# A nanobody against the nickel incorporation protein HypA

The target is the bacterial hydrogenase nickel incorporation protein HypA: MHELSLLNDLFKKIETVVMDNNAERATHVTVQLGALAHISPNHLREHFDQAKPGTSAENADLEVHLTEQNHPQAQDIMLESIEVE

The starting binder is a nanobody of 115 residues: QLQLVESGGGLVQAGGSMRLSCAASRNVVGVYLGWHRQAPGKQRELVAKILDDLTIYADSVKGRFTISRDNTKNTVYLQMNSLKVEDTAVYYCAAEYRFTGKTYWGQGTQVTVSS

The predicted pose of the binder on its target:
């Protein structure tokens, strides 16, 4: 699995949350990034910013917290919370 | 920064009812929103919390208290029925993040149940 697939899954989850809460957009997204996911927090933010135009997350900030290597999902991006409006 | 503001506390007779409200400054999805309470000389304890459709209640309040949230008003409610003197405490709204372990607290609202 490469970083593009993880990012696409994240955007799908964000859209689902926005829709399920009858919101118009996400304003802040908090994720835990697996230490073994083969992408740095800075690279994840860069990719997120490049991909977010045209999505419900277009104006959202991304907050990234790195997991410890022994975390059960150290190879994944885990969505923790989304602020919506 | 997420801010929580409680309202609705006050004095009520035993057997009575009261509803607490907690307004959040942001509409946050994916965190536990709920209520803890602290009676004089005791540790703060969970009363009730909600994440999506999942609700968790302390054994001491099951069947008497109901937590709910109104996503349109970004507000969490605690309906307290059949109140007892032992329910007297300061009630705090809390937002608990599941993975980071961070908890945001409101200022607290006093609930006093008289016999």
């Amino acid at each position: 699995m490469h970083e593009l697939s993880l990012l696409n899954d994240l955007f799908k989850k964000i859209e689902t949350v926005v829709m399920d809460n009858n919101a118009e957009r996400a304003t802040h997204v908090t994720v835990q990034l697996g230490a073994l996911a083969h992408i740095s927090p800075n690279h994840l933010r860069e990719h997120f910013d490049q991909a977010k135009p045209g999505t419900s997350a277009e104006n959202a900030d991304l907050e990234v917290h790195l997991t410890e290597q022994n975390h059960p999902q150290a190879q994944d991006i885990m969505l923790e919370s989304i602020e919506v409006e | 920064q997420l801010q929580l503001v409680e309202s609705g506390g006050g004095l009520v007779q035993a057997g009575g009812s009261m509803r607490l409200s907690c307004a959040a400054s942001r509409n946050v999805v994916g965190v536990y929103l709920g209520w803890h309470r602290q009676a004089p000389g005791k540790q703060r304890e969970l009363v009730a919390k909600i994440l999506d459709d999942l609700t968790i209640y302390a054994d001491s309040v099951k069947g008497r208290f109901t937590i709910s949230r109104d996503n349109t008003k970004n507000t969490v409610y605690l309906q307290m029925n059949s109140l007892k003197v032992e329910d007297t405490a300061v009630y705090y709204c809390a937002a608990e993040y599941r993975f980071t372990g961070k908890t945001y607290w409101g200022q607290g609202t006093q609930v006093t149940v008289s016999s």

Numbering runs sequentially along each chain and follows no antibody scheme. All structures and effects on binding are computed estimates, and none has been measured.

The site centres on a HypA strand running from Met78 to Val84. In the binder's CDR1 loop, Asn27 and Val29 form backbone hydrogen bonds with target Val84 and Ile82, while Arg26 makes a salt bridge with target Glu83. In CDR3, binder residues Tyr97 to Thr100 gather around target Glu80. Each candidate is built on, and compared with, the best design so far, called the incumbent.

## 1. p.Arg26His/p.Asn27Leu/p.Tyr97Thr

Carrying p.Arg26His/p.Asn27Leu/p.Tyr97Thr, the binder is predicted to attach less firmly. The candidate has no reliable placement on HypA, so only the old contacts offer clues. The changes remove both the arginine paired with target Glu83 and the ring lying against target Glu80 and Ser81, and either loss could matter.

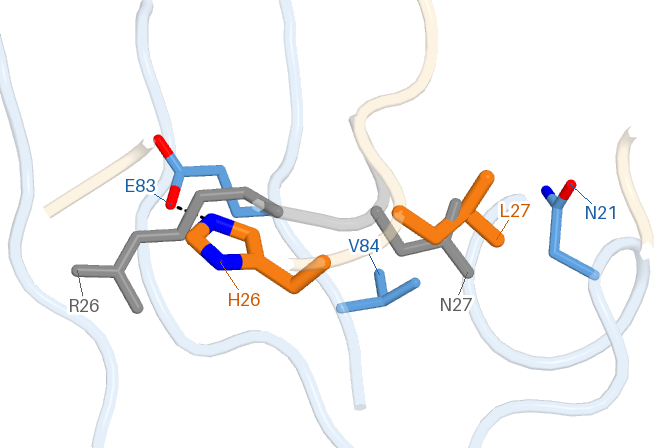
Binder changes p.Asn27Leu and p.Arg26His, with old side chains gray and new ones orange, beside target Asn21, Glu83 and Val84 in blue. Only one of the repeated predictions is pictured each time, with dashes for its possible hydrogen bonds; the text follows the consensus of the predictions, so the two can differ.

## 2. p.Asn27Pro/p.Gly30Leu/p.Thr100Glu

If we introduce p.Asn27Pro/p.Gly30Leu/p.Thr100Glu, we can expect looser binding. The new contacts are uncertain, but chemistry suggests two difficulties. Proline lacks the amide hydrogen that binder position 27 may need to pair with target Val84, and glutamate puts a negative charge where binder Thr100 hydrogen-bonds to target Glu80.

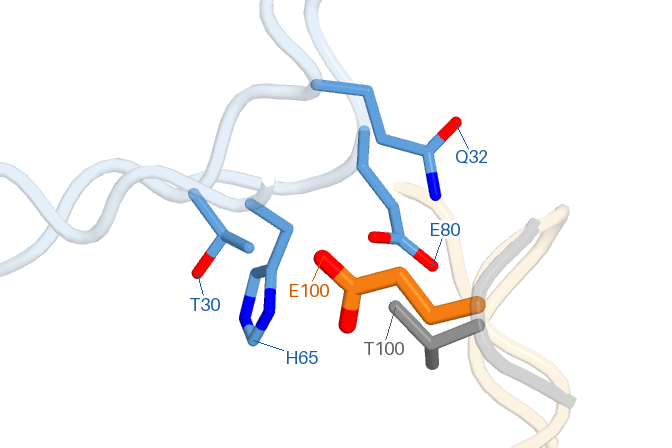
Binder change p.Thr100Glu, overlaid on the incumbent's pose, with target Thr30, Gln32, His65 and Glu80.

## 3. p.Val31Ile/p.Asp53Gly

The p.Val31Ile/p.Asp53Gly candidate is predicted to bind about as strongly as the incumbent. Binder residue 31 only grazes target Ser81, whether valine or isoleucine, and residue 53 makes no lasting contact in either form. Neither change is kept.

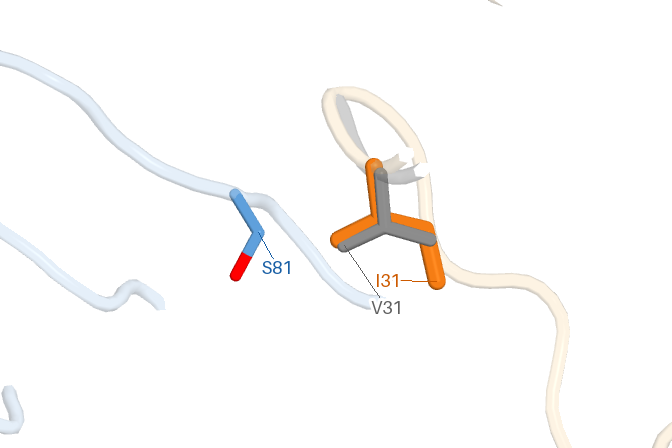
Binder change p.Val31Ile beside target Ser81.

## 4. p.Tyr97Asn

For p.Tyr97Asn, the computed verdict is detrimental. Binder Tyr97 rests against target Glu80 and Ser81, whereas the asparagine candidate finds no convincing position. A short amide probably cannot replace the packing surface of a ring.

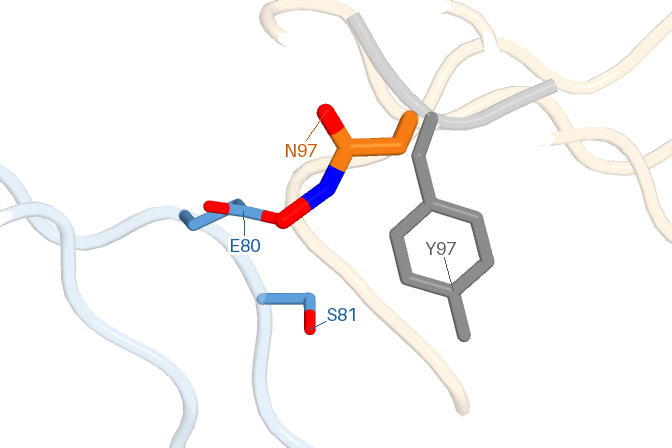
Binder change p.Tyr97Asn beside target Glu80 and Ser81.

## 5. p.Gly30Ser

The change p.Gly30Ser probably impairs binding, according to the prediction. Binder Gly30 scarcely reaches target Glu80, and the serine complex is poorly defined, so contacts do not explain the result. One possibility is that the hydroxyl enters a space with no suitable hydrogen-bond partner.

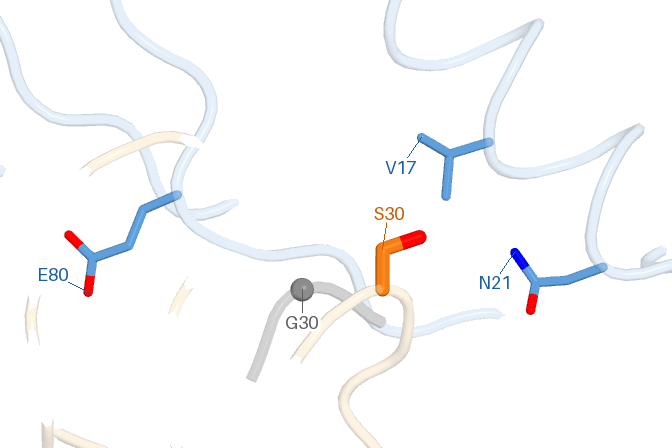
Binder change p.Gly30Ser with target Val17, Asn21 and Glu80.

## 6. p.Arg26Tyr/p.Gly30Ala/p.Thr100Pro

Once p.Arg26Tyr/p.Gly30Ala/p.Thr100Pro is made, the modelled interaction is undermined. No dependable arrangement emerges. Tyrosine cannot reproduce the salt bridge to target Glu83, and proline has neither the hydroxyl nor the backbone amide hydrogen that binder Thr100 offers target Glu80. The share owed to each change is unknown.

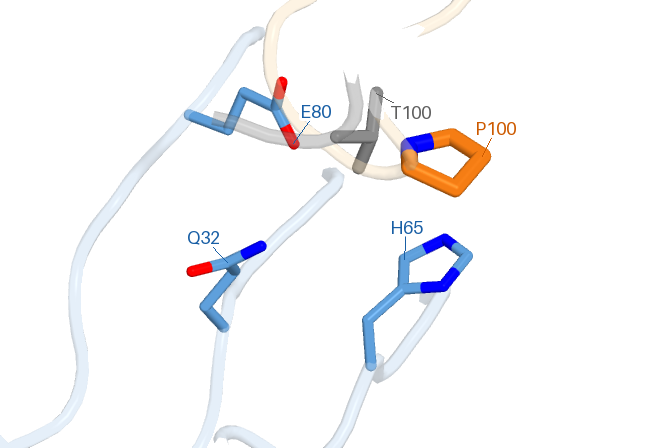
Binder change p.Thr100Pro, overlaid on the incumbent's pose, with target Gln32, His65 and Glu80.

## 7. p.Phe99Val

Carrying p.Phe99Val, the binder is expected to hold the target less firmly. Binder Phe99 spans target Gln32, Met78 and Glu80. The candidate's placement is unresolved, but valine is plausibly too short to cover that surface, which suggests that hydrophobicity alone is insufficient here.

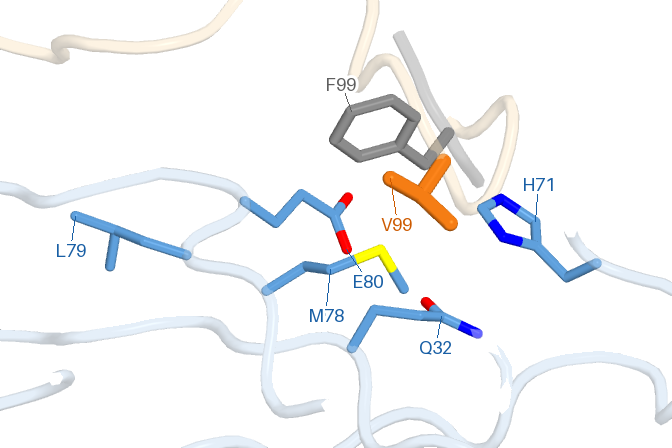
Binder change p.Phe99Val with target Gln32, His71, Met78, Leu79 and Glu80.

## 8. p.Arg98Lys/p.Phe99Tyr

If we introduce p.Arg98Lys/p.Phe99Tyr, the prediction is looser binding. In the incumbent, Arg98 hydrogen-bonds to the backbone of target Glu80 and Phe99 packs alongside; the candidate yields no trustworthy contacts. Lysine keeps the charge but loses arginine's broad array of hydrogen-bond donors, a possible cause that this pair of changes cannot isolate. The starting design remains the incumbent.

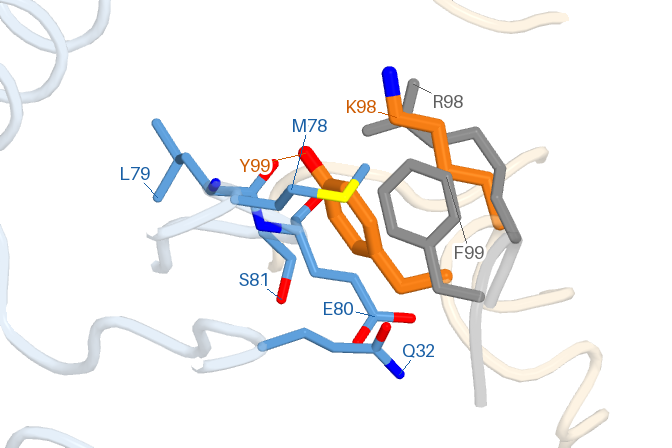
Binder changes p.Phe99Tyr and p.Arg98Lys, overlaid on the incumbent's pose, with target Gln32 and Met78 to Ser81.

## 9. p.Tyr97His/p.Phe99Tyr/p.Thr100Ser

The p.Tyr97His/p.Phe99Tyr/p.Thr100Ser candidate is predicted to bind far more strongly than the incumbent, and replaces it. Binder His97 stays against target Glu80, reaches Thr30 and His65, and hydrogen-bonds to Ser81. Binder Ser100 keeps its bonds to target Glu80 and exchanges packing against His65 for a hydrogen bond, while Tyr99 repeats the contacts of phenylalanine.

Nearby, binder Arg98 gains a bond to the backbone of target Leu79, and binder Lys102 meets target His65. Smaller polar side chains may let the loop settle more closely, although no single change can claim the gain. Tyrosine at 99, also present in candidate 8, is evidently acceptable in this company.

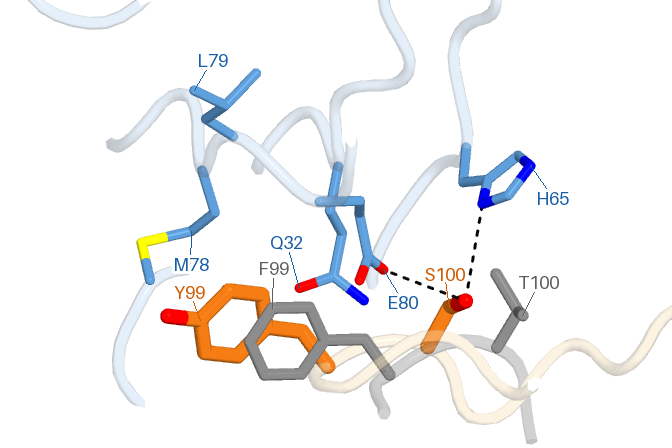
Binder changes p.Phe99Tyr and p.Thr100Ser with target Gln32, His65, Met78, Leu79 and Glu80.

## 10. p.Leu33Met/p.His97Arg

For p.Leu33Met/p.His97Arg, the computed verdict is strongly detrimental. The candidate cannot be placed with confidence. Binder Leu33 has no steady target contact, so suspicion falls on the exchange of compact His97, with its bond to target Ser81, for a long, flexible arginine. An indirect effect of methionine remains possible.

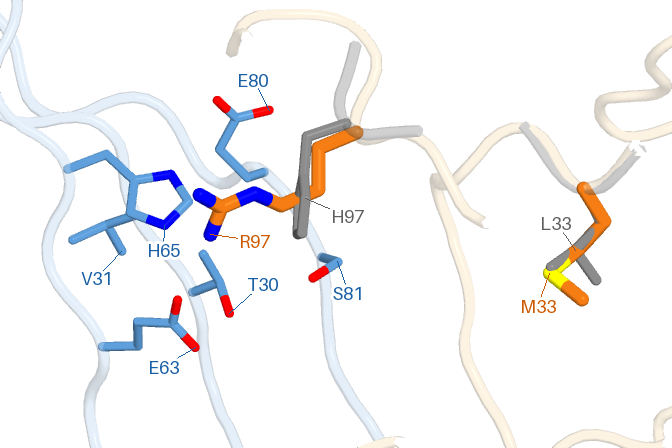
Binder changes p.His97Arg and p.Leu33Met, overlaid on the incumbent's pose, with target Thr30, Val31, Glu63, His65, Glu80 and Ser81.

## 11. p.Gly30Ile

The change p.Gly30Ile is predicted to improve binding, and is carried forward. Where glycine only brushes target Glu80, isoleucine lies against Val17, Leu79, Glu80 and Ser81, apparently filling a partly hydrophobic space. Binder Val29 shifts its packing from target Val17 to Ile82 and Val84, and binder Val31 settles against target Ser81. The gain comes despite lost hydrogen bonds from binder Arg98 to the target Glu80 backbone and from binder Ser100 to target His65.

Serine, leucine and alanine at this position all appear in weaker-ranked candidates. Those carry the original CDR3, however, and the last two include other changes, so the comparison is imperfect.

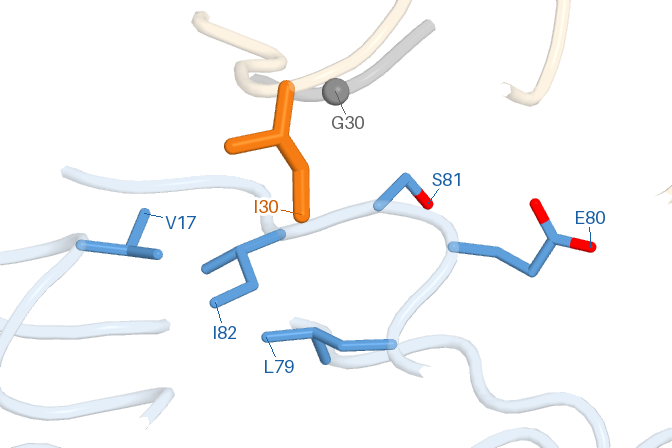
Binder change p.Gly30Ile with target Val17 and Leu79 to Ile82.

## 12. p.Arg98Gln/p.Tyr99Lys/p.Ser100Arg

Once p.Arg98Gln/p.Tyr99Lys/p.Ser100Arg is made, the predicted interaction is severely undermined. The candidate has no well-defined binding mode. All three replaced residues hydrogen-bond to target Glu80, and binder Tyr99 also covers target Met78 and Leu79. Extra positive charge near a glutamate seems a poor substitute for this geometry.

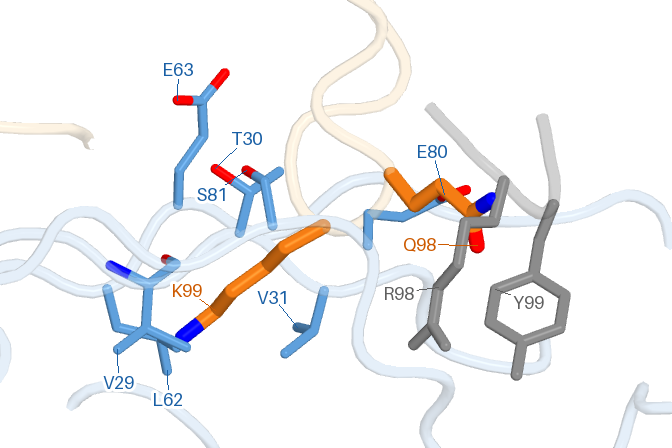
Binder changes p.Tyr99Lys and p.Arg98Gln, overlaid on the incumbent's pose, with target residues including Thr30, Glu63, Glu80 and Ser81.

## 13. p.Asn27His/p.Tyr99His

Carrying p.Asn27His/p.Tyr99His, the binder is predicted to attach more firmly, and becomes the incumbent. Binder His27 preserves the backbone pairing and packing with target Val84. Binder His99 keeps the contacts with target Met78 and Glu80 but gives up Leu79. These contacts do not account for the gain, and either change may be responsible.

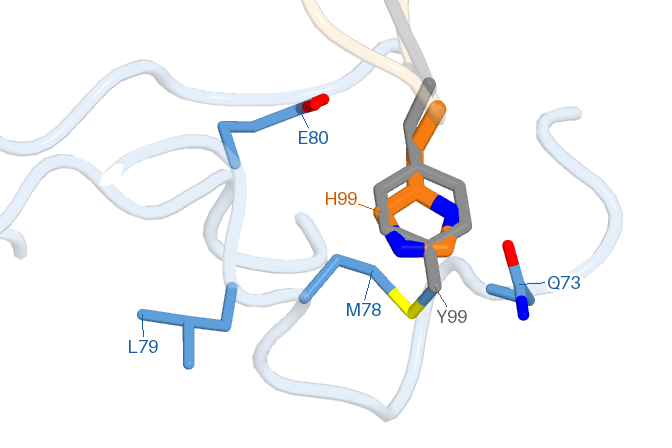
Binder change p.Tyr99His with target Gln73, Met78, Leu79 and Glu80.

## 14. p.His97Tyr/p.His99Phe

If we introduce p.His97Tyr/p.His99Phe, we can expect much looser binding. Both restored starting residues actually touch more of the target, Tyr97 adding Ser81 and Phe99 adding Leu79, while binder Lys102 loses target His65. Histidine's smaller size or its ring nitrogens may better suit the surroundings of target Glu80, but the contacts alone hardly explain so large a drop.

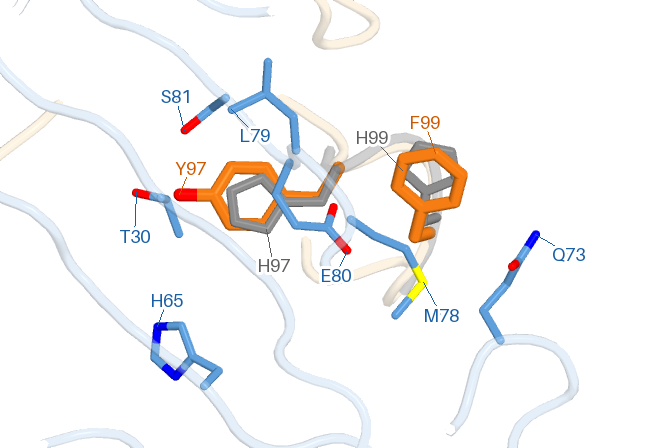
Binder changes p.His99Phe and p.His97Tyr with target Thr30, His65, Gln73 and Met78 to Ser81.

## 15. p.Arg26Asn

The p.Arg26Asn candidate is predicted to bind far less strongly than the incumbent. Binder Arg26 lies along target Glu83 and pairs with its charge, whereas the short, neutral asparagine makes no sustained contact. Because the change stands alone, it is good evidence that arginine's reach, charge or both matter here.

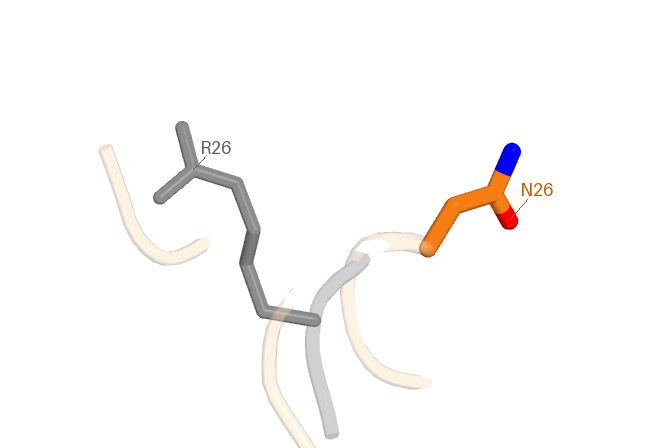
Binder change p.Arg26Asn, with the incumbent overlaid on the new pose and no target residue near enough to be drawn.

## 16. p.His27Asn/p.His97Phe/p.His99Phe

For p.His27Asn/p.His97Phe/p.His99Phe, the computed verdict is strongly detrimental. Binder Asn27 holds target Val84 as histidine does. The phenylalanines add contacts with target Ser81 and Leu79, while binder Ser100 loses its packing against target Gln32. As in candidate 14, replacing both CDR3 histidines with larger rings accompanies a steep decline, suggesting that the kind of contact matters more than its extent.

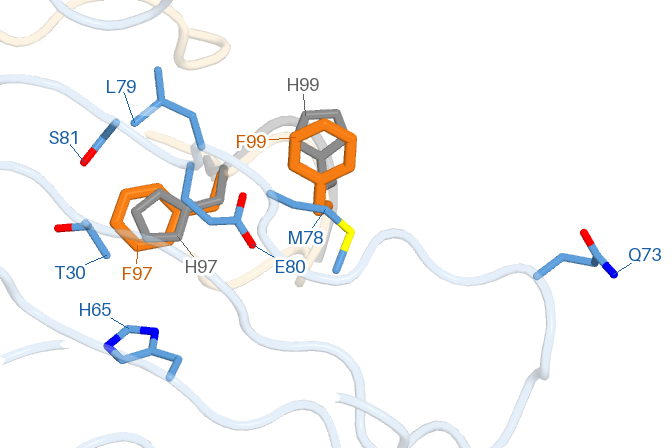
Binder changes p.His99Phe and p.His97Phe with target Thr30, His65, Gln73 and Met78 to Ser81.

## What HypA asks of a binder

The best design is candidate 13, which is predicted to bind far better than the start and differs from it by p.Asn27His/p.Gly30Ile/p.Tyr97His/p.Phe99His/p.Thr100Ser.

Its sequence is: QLQLVESGGGLVQAGGSMRLSCAASRHVVIVYLGWHRQAPGKQRELVAKILDDLTIYADSVKGRFTISRDNTKNTVYLQMNSLKVEDTAVYYCAAEHRHSGKTYWGQGTQVTVSS

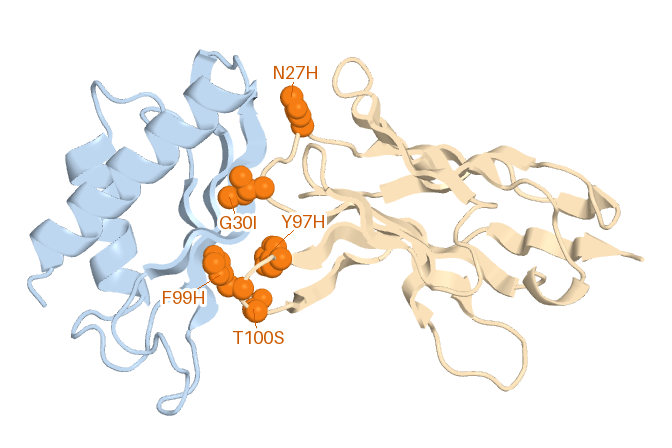
The final complex, with HypA pale blue, the binder pale orange and side chains that differ from the start as orange spheres.

The predictions favor a binder that grips the target's Met78 to Val84 strand with two loops. In CDR1, they favor arginine at 26 opposite target Glu83, backbone pairing through positions 27 and 29, and isoleucine at 30 against target Val17 and Leu79. Single changes support the choices at 26 and 30, whereas His27 is favored only as part of a pair.

In CDR3, they favor compact polar rings at 97 and 99, arginine at 98 to bond with the target backbone, and a small hydroxyl side chain at 100 for target Glu80. These preferences rest largely on combined changes and are best adopted together.

The predictions argue against shortening Arg26, placing serine at 30, removing the rings at 97 or 99, or exchanging both histidines there for larger aromatics. Less directly, they discourage proline at backbone-bonding positions and long, charged side chains at 97, 99 and 100.